Student: What is the target, and where does the binder sit on it?

Tutor: It is a thioredoxin-dependent peroxiredoxin from Mucoromycotina, an enzyme that reduces peroxides. A helical minibinder of 66 residues is modelled against a site made of helix, strand and loop, with both charged and hydrophobic side chains.

Student: Here is the target sequence: MTSIPTSETQRRIPNGTLQHVPYDPNEDLKACPIPQPYKIHEQLKGKKAVIFGIPGPFTPGCSNTHVPGFLTSRDALQAKGISEVVCLSVTDGFVMNAFGKVSDAKDKIIMAGDGSAEYCKALGLDQDLTKNGMGIRSKRFAIVVDDLVVKYIGVEQQRGVTVSGAEAVLAKL

And here is the starting binder, our first reference: SEMTLEEQLIRSQKEGFMRQMREVENADDGLSEAEKARRKAEIIARYRRVMPADEFEEMMRRYRRQ

Structure prediction before any mutation:
């Protein structure tokens, strides 16, 4: 089993505030509830969690591969102690809520917006996709935390879902 | 392979810092030197807030030498 050096196991994920709509099984498809704060340290303290980033909701890699992979693996992740799975994207919480409904995320994945890009910038995981008409977005990544301490970071260097996917995360748990 | 460590949060933050600073410095959109300085100060303040102090100061020393 891997043992992480003491200094590295003490690296806490930055605090920050994302925006999300709490899951409501009775929410109408067309409803636009007001997003609420998702405060990273408050929400994840004491938990083992995955935070993964997508460059954009409703884009092929995100919609067809990354999010479905985490949905399919949600029970396996739970069995290994993951109690929260958070999907982050640089957009607003209204868009992320709609994306969650289309993706059938339900209570399995928290769909959270980093609308100012401030949180992904604080992680050093922002990228400029202005030439693609998308502006500032996050890179594709996955981070595993245990009581806020970072245990894994996988950042995609090329197109595709490899080190940031649920399979890669499960292999590290 | 000997560390088995993935890219660490601090490494990601240092790389992001340097990239964000370069983006401001290389902006070719008519920004004044004062506006570039203001934007760089915002980036510096962000990383001072979210990094351990010793890592932040080392990163700043390295940045200033370039």
């Amino acid at each position: 089993m891997t043992s992480i050096p003491t200094s590295e196991t003490q690296r806490r994920i930055p605090n920050g505030t994302l925006q999300h709509v709490p899951y409501d099984p009775n929410e109408d498809l067309k409803a636009c509830p007001i997003p609420q704060p998702y405060k990273i340290h408050e929400q994840l303290k004491g938990k083992k969690a995955v935070i993964f980033g997508i460059p954009g909701p409703f884009t092929p890699g995100c919609s067809n591969t990354h999010v479905p992979g985490f949905l399919t693996s949600r029970d396996a992740l739970q069995a290994k102690g993951i109690s929260e799975v958070v999907c982050l994207s640089v957009t607003d919480g209204f868009v992320m809520n709609a994306f969650g409904k289309v993706s059938d995320a339900k209570d399995k994945i928290i769909m959270a917006g980093d609308g100012s890009a401030e949180y992904c910038k604080a992680l050093g995981l922002d990228q400029d996709l202005t030439k693609n008409g998308m502006g500032i977005r996050s890179k594709r990544f996955a981070i595993v935390v245990d009581d806020l301490v970072v245990k894994y970071i996988g950042v995609e260097q090329q197109r595709g879902v490899t080190v940031s996917g649920a399979e890669a995360v499960l292999a590290k748990l | 392979s000997e560390m088995t460590l993935e890219e660490q949060l601090i490494r990601s933050q240092k790389e992001g810092f340097m990239r964000q600073m370069r983006e401001v410095e290389n902006a070719d959109d008519g920004l004044s030197e004062a506006e570039k300085a203001r934007r760089k100060a915002e980036i510096i303040a962000r990383y001072r807030r979210v990094m351990p102090a010793d890592e932040f100061e080392e990163m700043m020393r390295r940045y200033r030498r370039q």

Tutor: Every structure here, and every gain, loss or lack of change, is computed rather than measured.

Student: How does the mutant with R49N and V50M, in the binder's second helix, fare?

Tutor: It ranks worse. In the reference, R49 forms a salt bridge with target E118, and V50 rests against target P14 and A122. Asparagine has no charge and methionine needs more room, so either could be responsible. The mutant has no reliable pose to inspect.

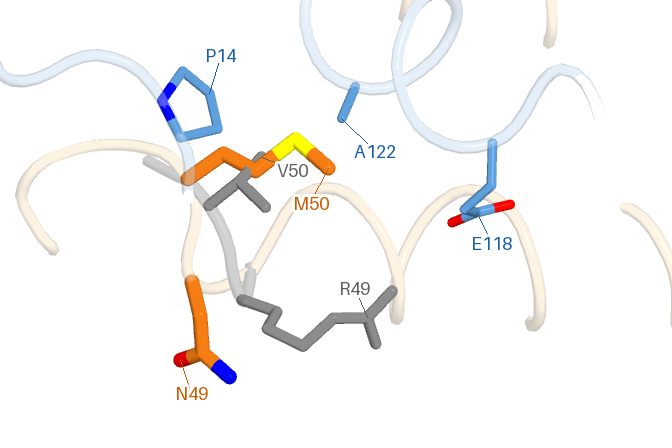
R49N and V50M are overlaid on the reference pose, with old side chains gray, new ones orange, and target P14, E118 and A122 blue. Each close-up shows one of several predicted models, with close polar atoms joined by dashes; the text goes by what most predictions agree on, which may be fewer bonds.

Student: What about R19E, in the first helix?

Tutor: It is predicted to bind more weakly. R19 makes a salt bridge with target D126 and hydrogen bonds to the backbone of G124 and D126, despite lying near target K139. The mutant's placement is uncertain, but glutamate cannot donate those bonds and would probably repel D126.

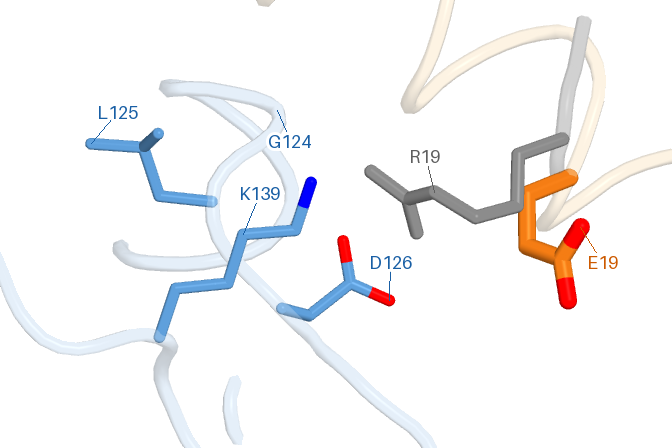
R19E is shown with target G124, D126 and K139.

Student: And L9I with E23A, in the same helix?

Tutor: The pair is predicted to be harmful. L9 grazes target R12, L123, V150 and I153, while E23 sits near the like-charged target D126. Any relief from removing that acid seems insufficient, and without a dependable pose I cannot separate the mutations.

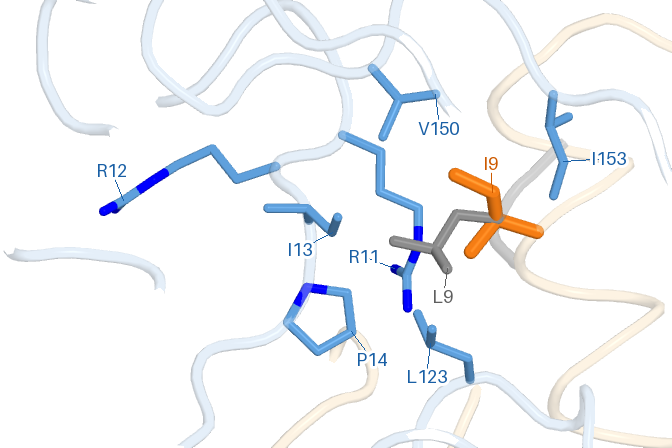
L9I appears beside target R12, L123, V150 and I153.

Student: What does R46N do in the second helix?

Tutor: It is predicted to destabilize the complex. R46 lies against target E118, K121 and A122, pairing its charge with E118. No clear pose emerges for asparagine, which probably lacks the reach as well as the charge.

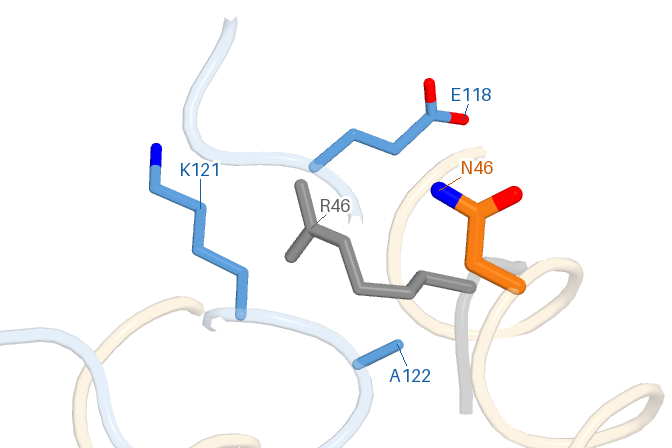
R46N is drawn with target E118, K121 and A122.

Student: Suppose T4N, in the opening loop, is combined with L9A?

Tutor: That ranks worse. T4 has no lasting target contact, so shortening L9 beside hydrophobic target residues is the likelier cause. That is an inference, since the mutations come together and the mutant's position is unresolved.

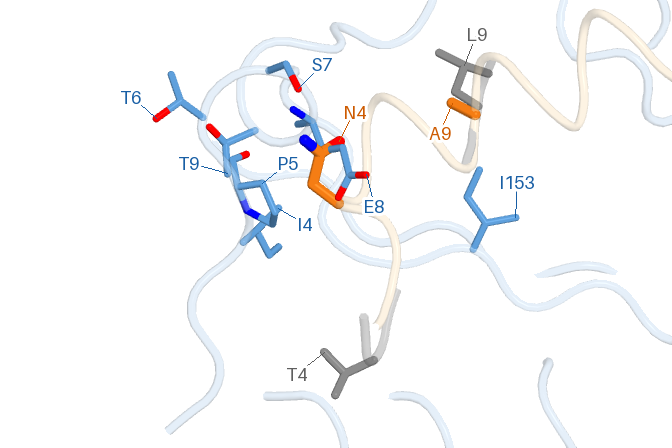
T4N and L9A are overlaid on the reference pose near target E8, T9 and I153.

Student: How about R49Y?

Tutor: It is predicted to diminish binding. The resulting geometry is uncertain, but tyrosine cannot keep the salt bridge to target E118, which suggests that the charge matters in this reference.

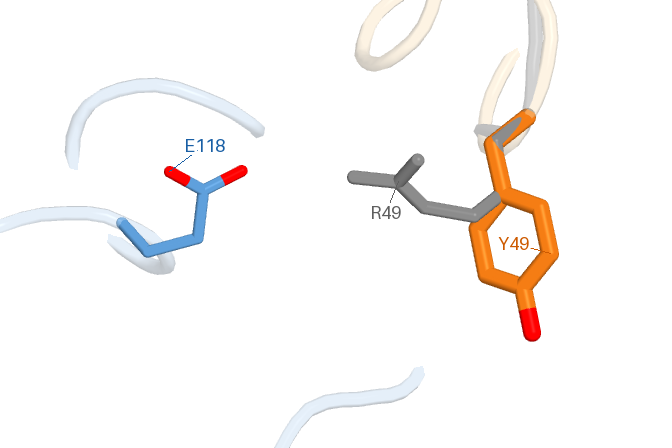
R49Y is superimposed on the reference pose beside target E118.

Student: And R49Y together with M3N?

Tutor: This also ranks worse than the reference. M3, in the opening loop, makes no steady contact with the target. The bridge to target E118 is again unavailable, and the binder finds no convincing placement.

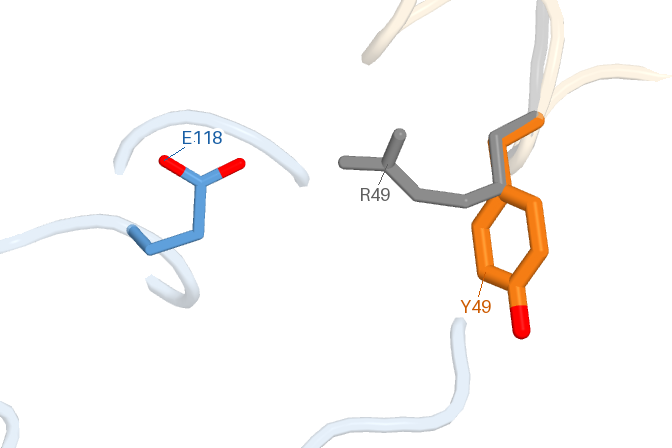
R49Y from this mutant is laid onto the reference pose with target E118.

Student: What happens with R19K?

Tutor: Weaker binding is predicted. There is no trustworthy pose, but lysine keeps the charge, so charge alone seems inadequate. Arginine's broad guanidinium group may be needed to engage target D126 and the nearby backbone together.

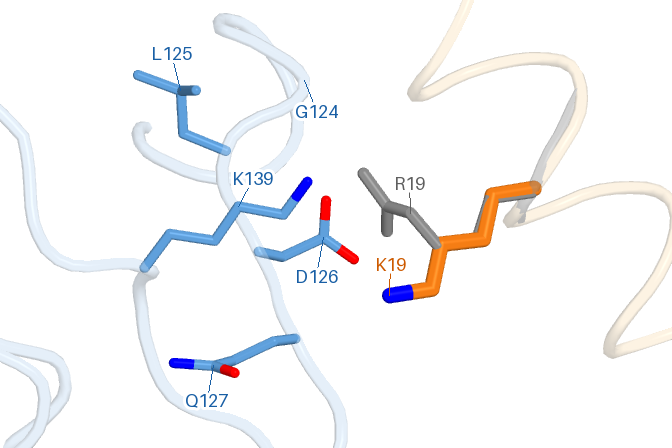
R19K is overlaid on the reference pose near target G124, D126 and K139.

Student: What about Q8I, in the first helix?

Tutor: It ranks about the same. Glutamine and isoleucine both merely brush target I153, so little changes, and the mutation is not kept.

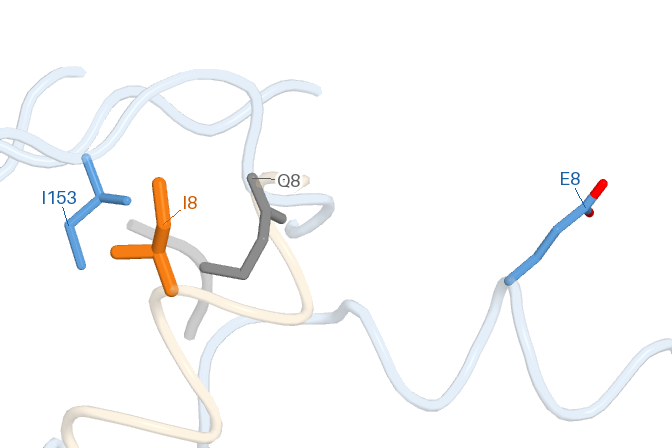
Q8I is shown with target E8 and I153.

Student: And Q20E, further along that helix?

Tutor: It is predicted to be harmful. Q20 leans on target K121 and hydrogen bonds to its backbone and to target D126. Glutamate cannot be placed with confidence, but it lacks the amide donor and would presumably put a negative charge beside D126.

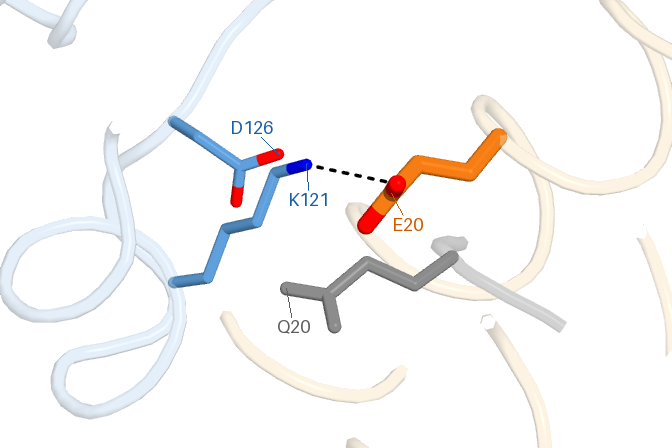
Q20E appears with target K121 and D126.

Student: How does L9P do?

Tutor: It ranks worse. Leucine's light contacts around target L123 and I153 give way to an undetermined pose. Proline offers less reach and has no backbone NH, so it may also distort the first helix.

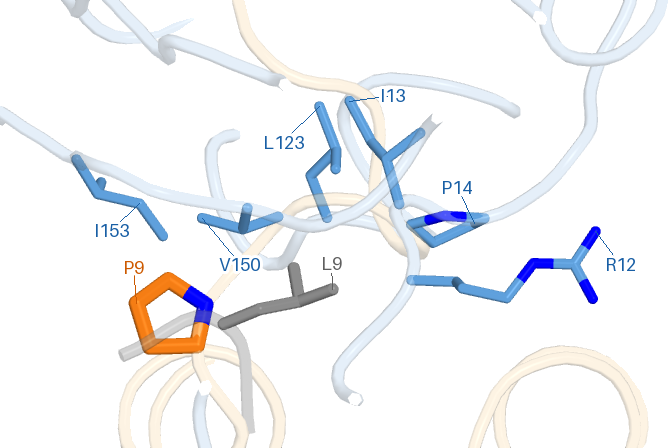
L9P is superimposed on the reference pose near target L123, V150 and I153.

Student: What of Q8M?

Tutor: It is predicted to be harmless, with no real gain. Methionine packs against target I153 where glutamine only skims it, yet the ranking does not follow the added contact. The starting design remains the reference.

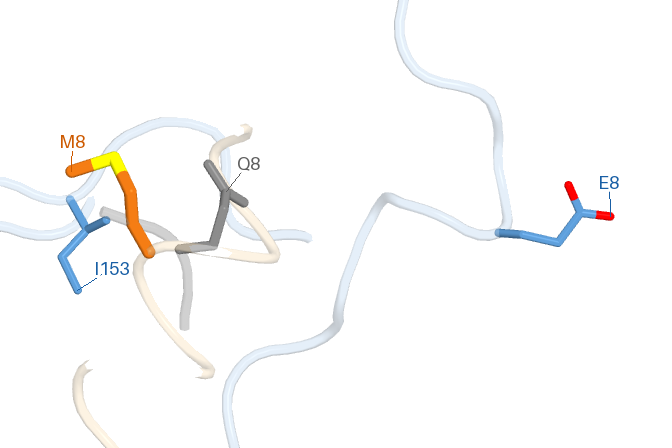
Q8M is drawn beside target E8 and I153.

Student: And S12Y, also in the first helix?

Tutor: This mutant is predicted to bind far more tightly. Serine hydrogen bonds to the backbone of target L123, whereas tyrosine lies against target L125, I153 and V155. Covering that hydrophobic patch with a ring probably outweighs the lost bond. Binder E6 also gains contact with target T9. This becomes the reference.

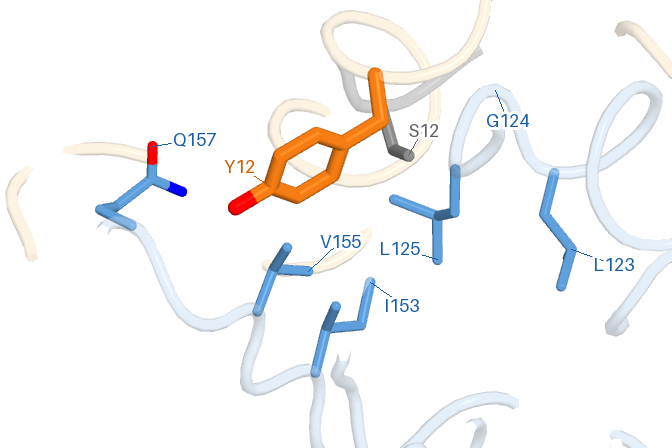
S12Y is shown among target L123, L125, I153 and V155.

Student: What does Y47R do in the second helix?

Tutor: It ranks worse than the new reference. Both residues hydrogen bond to the backbone of target K121, but elsewhere binder E6 loses target T9, and binder R19 loses its bond to target G124. The added positive charge may shift the binder, although an unfavorable approach of binder R46 to K121 disappears too.

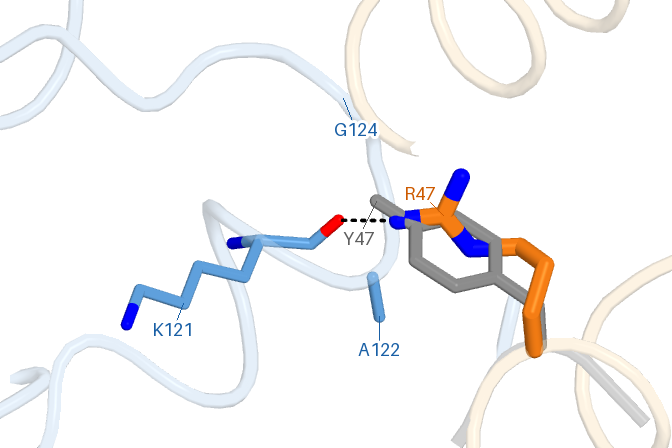
Y47R appears with target K121, A122 and G124.

Student: How about Y47M with E7D, in the first helix?

Tutor: Together they are predicted to boost binding, and both join the reference. Methionine gives up the backbone bond and only lightly touches target K121 and A122. Neither acid at binder position 7 contacts the target steadily in this comparison. The contacts do not explain the gain, and neither mutation can take sole credit.

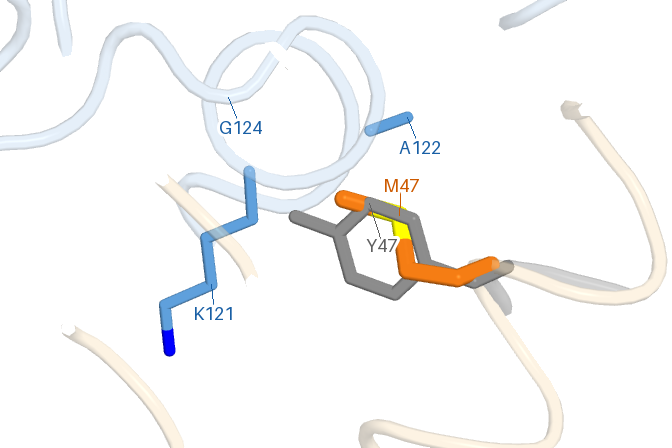
Y47M is drawn with target K121, A122 and G124.

Student: And E6R, early in the first helix?

Tutor: It is predicted to destabilize the complex. E6 now rests against target E8 and R11 and hydrogen bonds to the backbone of target T9. Arginine retains just a glancing contact with R11, plausibly because their positive charges repel.

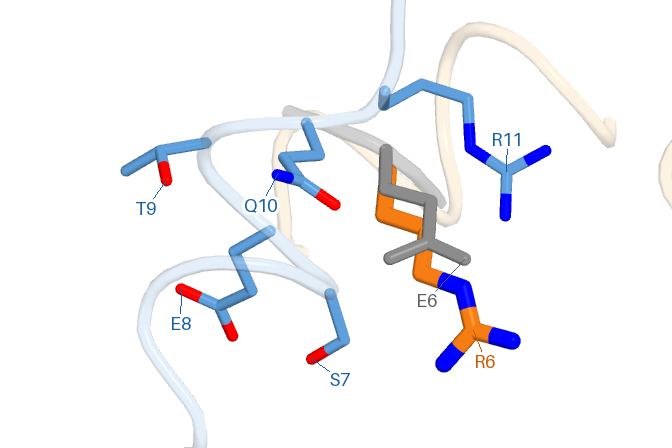
E6R is shown near target E8, T9 and R11.

Student: What about L5Y with E23P, both in that helix?

Tutor: The ranking is essentially unchanged, so neither is kept. Tyrosine adds target I153 to leucine's contacts with K151 and Y152, and binder L9 settles against target L123. Proline removes an acid near target D126 and D128. It might also strain the helix, offsetting any benefit.

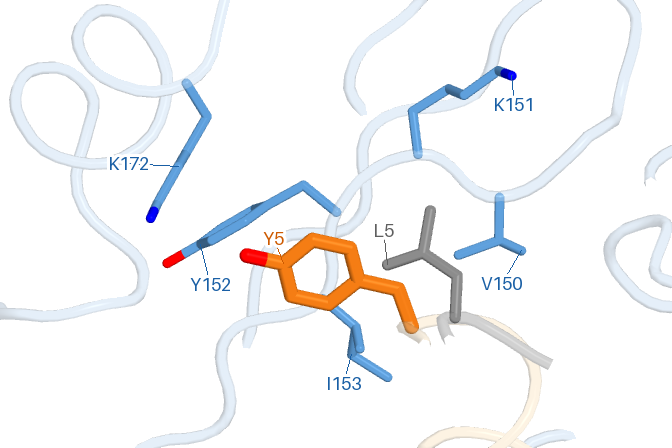
L5Y appears beside target K151, Y152 and I153.

Student: How does L5A fare?

Tutor: It is predicted to stabilize the complex and is carried forward. Alanine keeps contact with target K151 and Y152 and adds V150, while binder L9 gains packing against target L123. A small side chain may let the helix sit closer. The L9 contact alone is a doubtful explanation, since the previous mutant has it too.

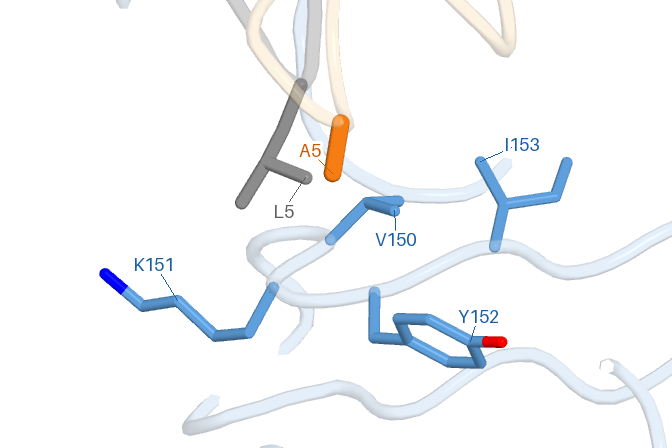
L5A is drawn with target V150, K151 and Y152.

Student: And L9F with M47Y?

Tutor: That combination ranks worse. Phenylalanine adds target P14 and V150 to leucine's contacts with L123 and I153. Tyrosine trades methionine's packing on target A122 for the backbone bond to K121, and binder E23 is no longer close to target D128. These contacts do not explain the loss. The ring at position 9 may crowd the site, or undoing Y47M may be costly.

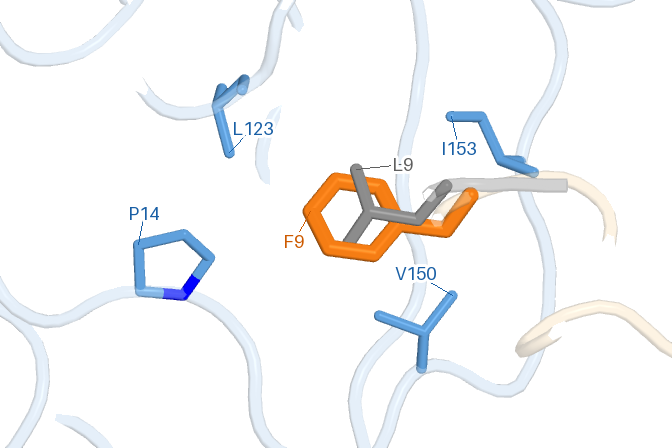
L9F is shown among target P14, L123, V150 and I153.

Student: Which design ranks best overall?

Tutor: The one carrying L5A, E7D, S12Y and Y47M, which ranks far better than the start and has a confidently predicted interface. Its sequence is: SEMTAEDQLIRYQKEGFMRQMREVENADDGLSEAEKARRKAEIIARMRRVMPADEFEEMMRRYRRQ

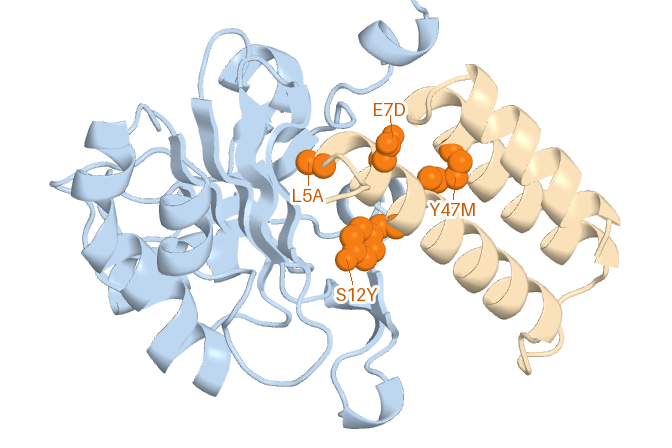
The whole final complex has the target pale blue, the binder pale orange, and the side chains changed by L5A, E7D, S12Y and Y47M as orange spheres.

Student: So what does this target want from a binder?

Tutor: The predictions favor a first helix that combines hydrophobic packing with specific polar contacts. Tyrosine at binder position 12, covering target L125, I153 and V155, gives the largest gain. A small residue suits position 5, against target V150 to Y152, and leucine is preferred at 9, although only proline is tested there alone. Binder R19 and Q20 supply hydrogen bond donors around target D126, while binder E6 and D7 meet target R11, with D7 forming a salt bridge in the final model.

On the second helix, they favor R46 opposite target E118, with M47 and V50 against target A122, though the support for those hydrophobic residues comes from paired mutations. R49 is preferred in the starting design, but its bridge is absent from the final interface.

They disfavor acids at binder positions 19 and 20, lysine at 19, arginine at 6 or 47, and proline at 9. Position 8 tolerates hydrophobic replacements, but extra contact there brings no predicted advantage.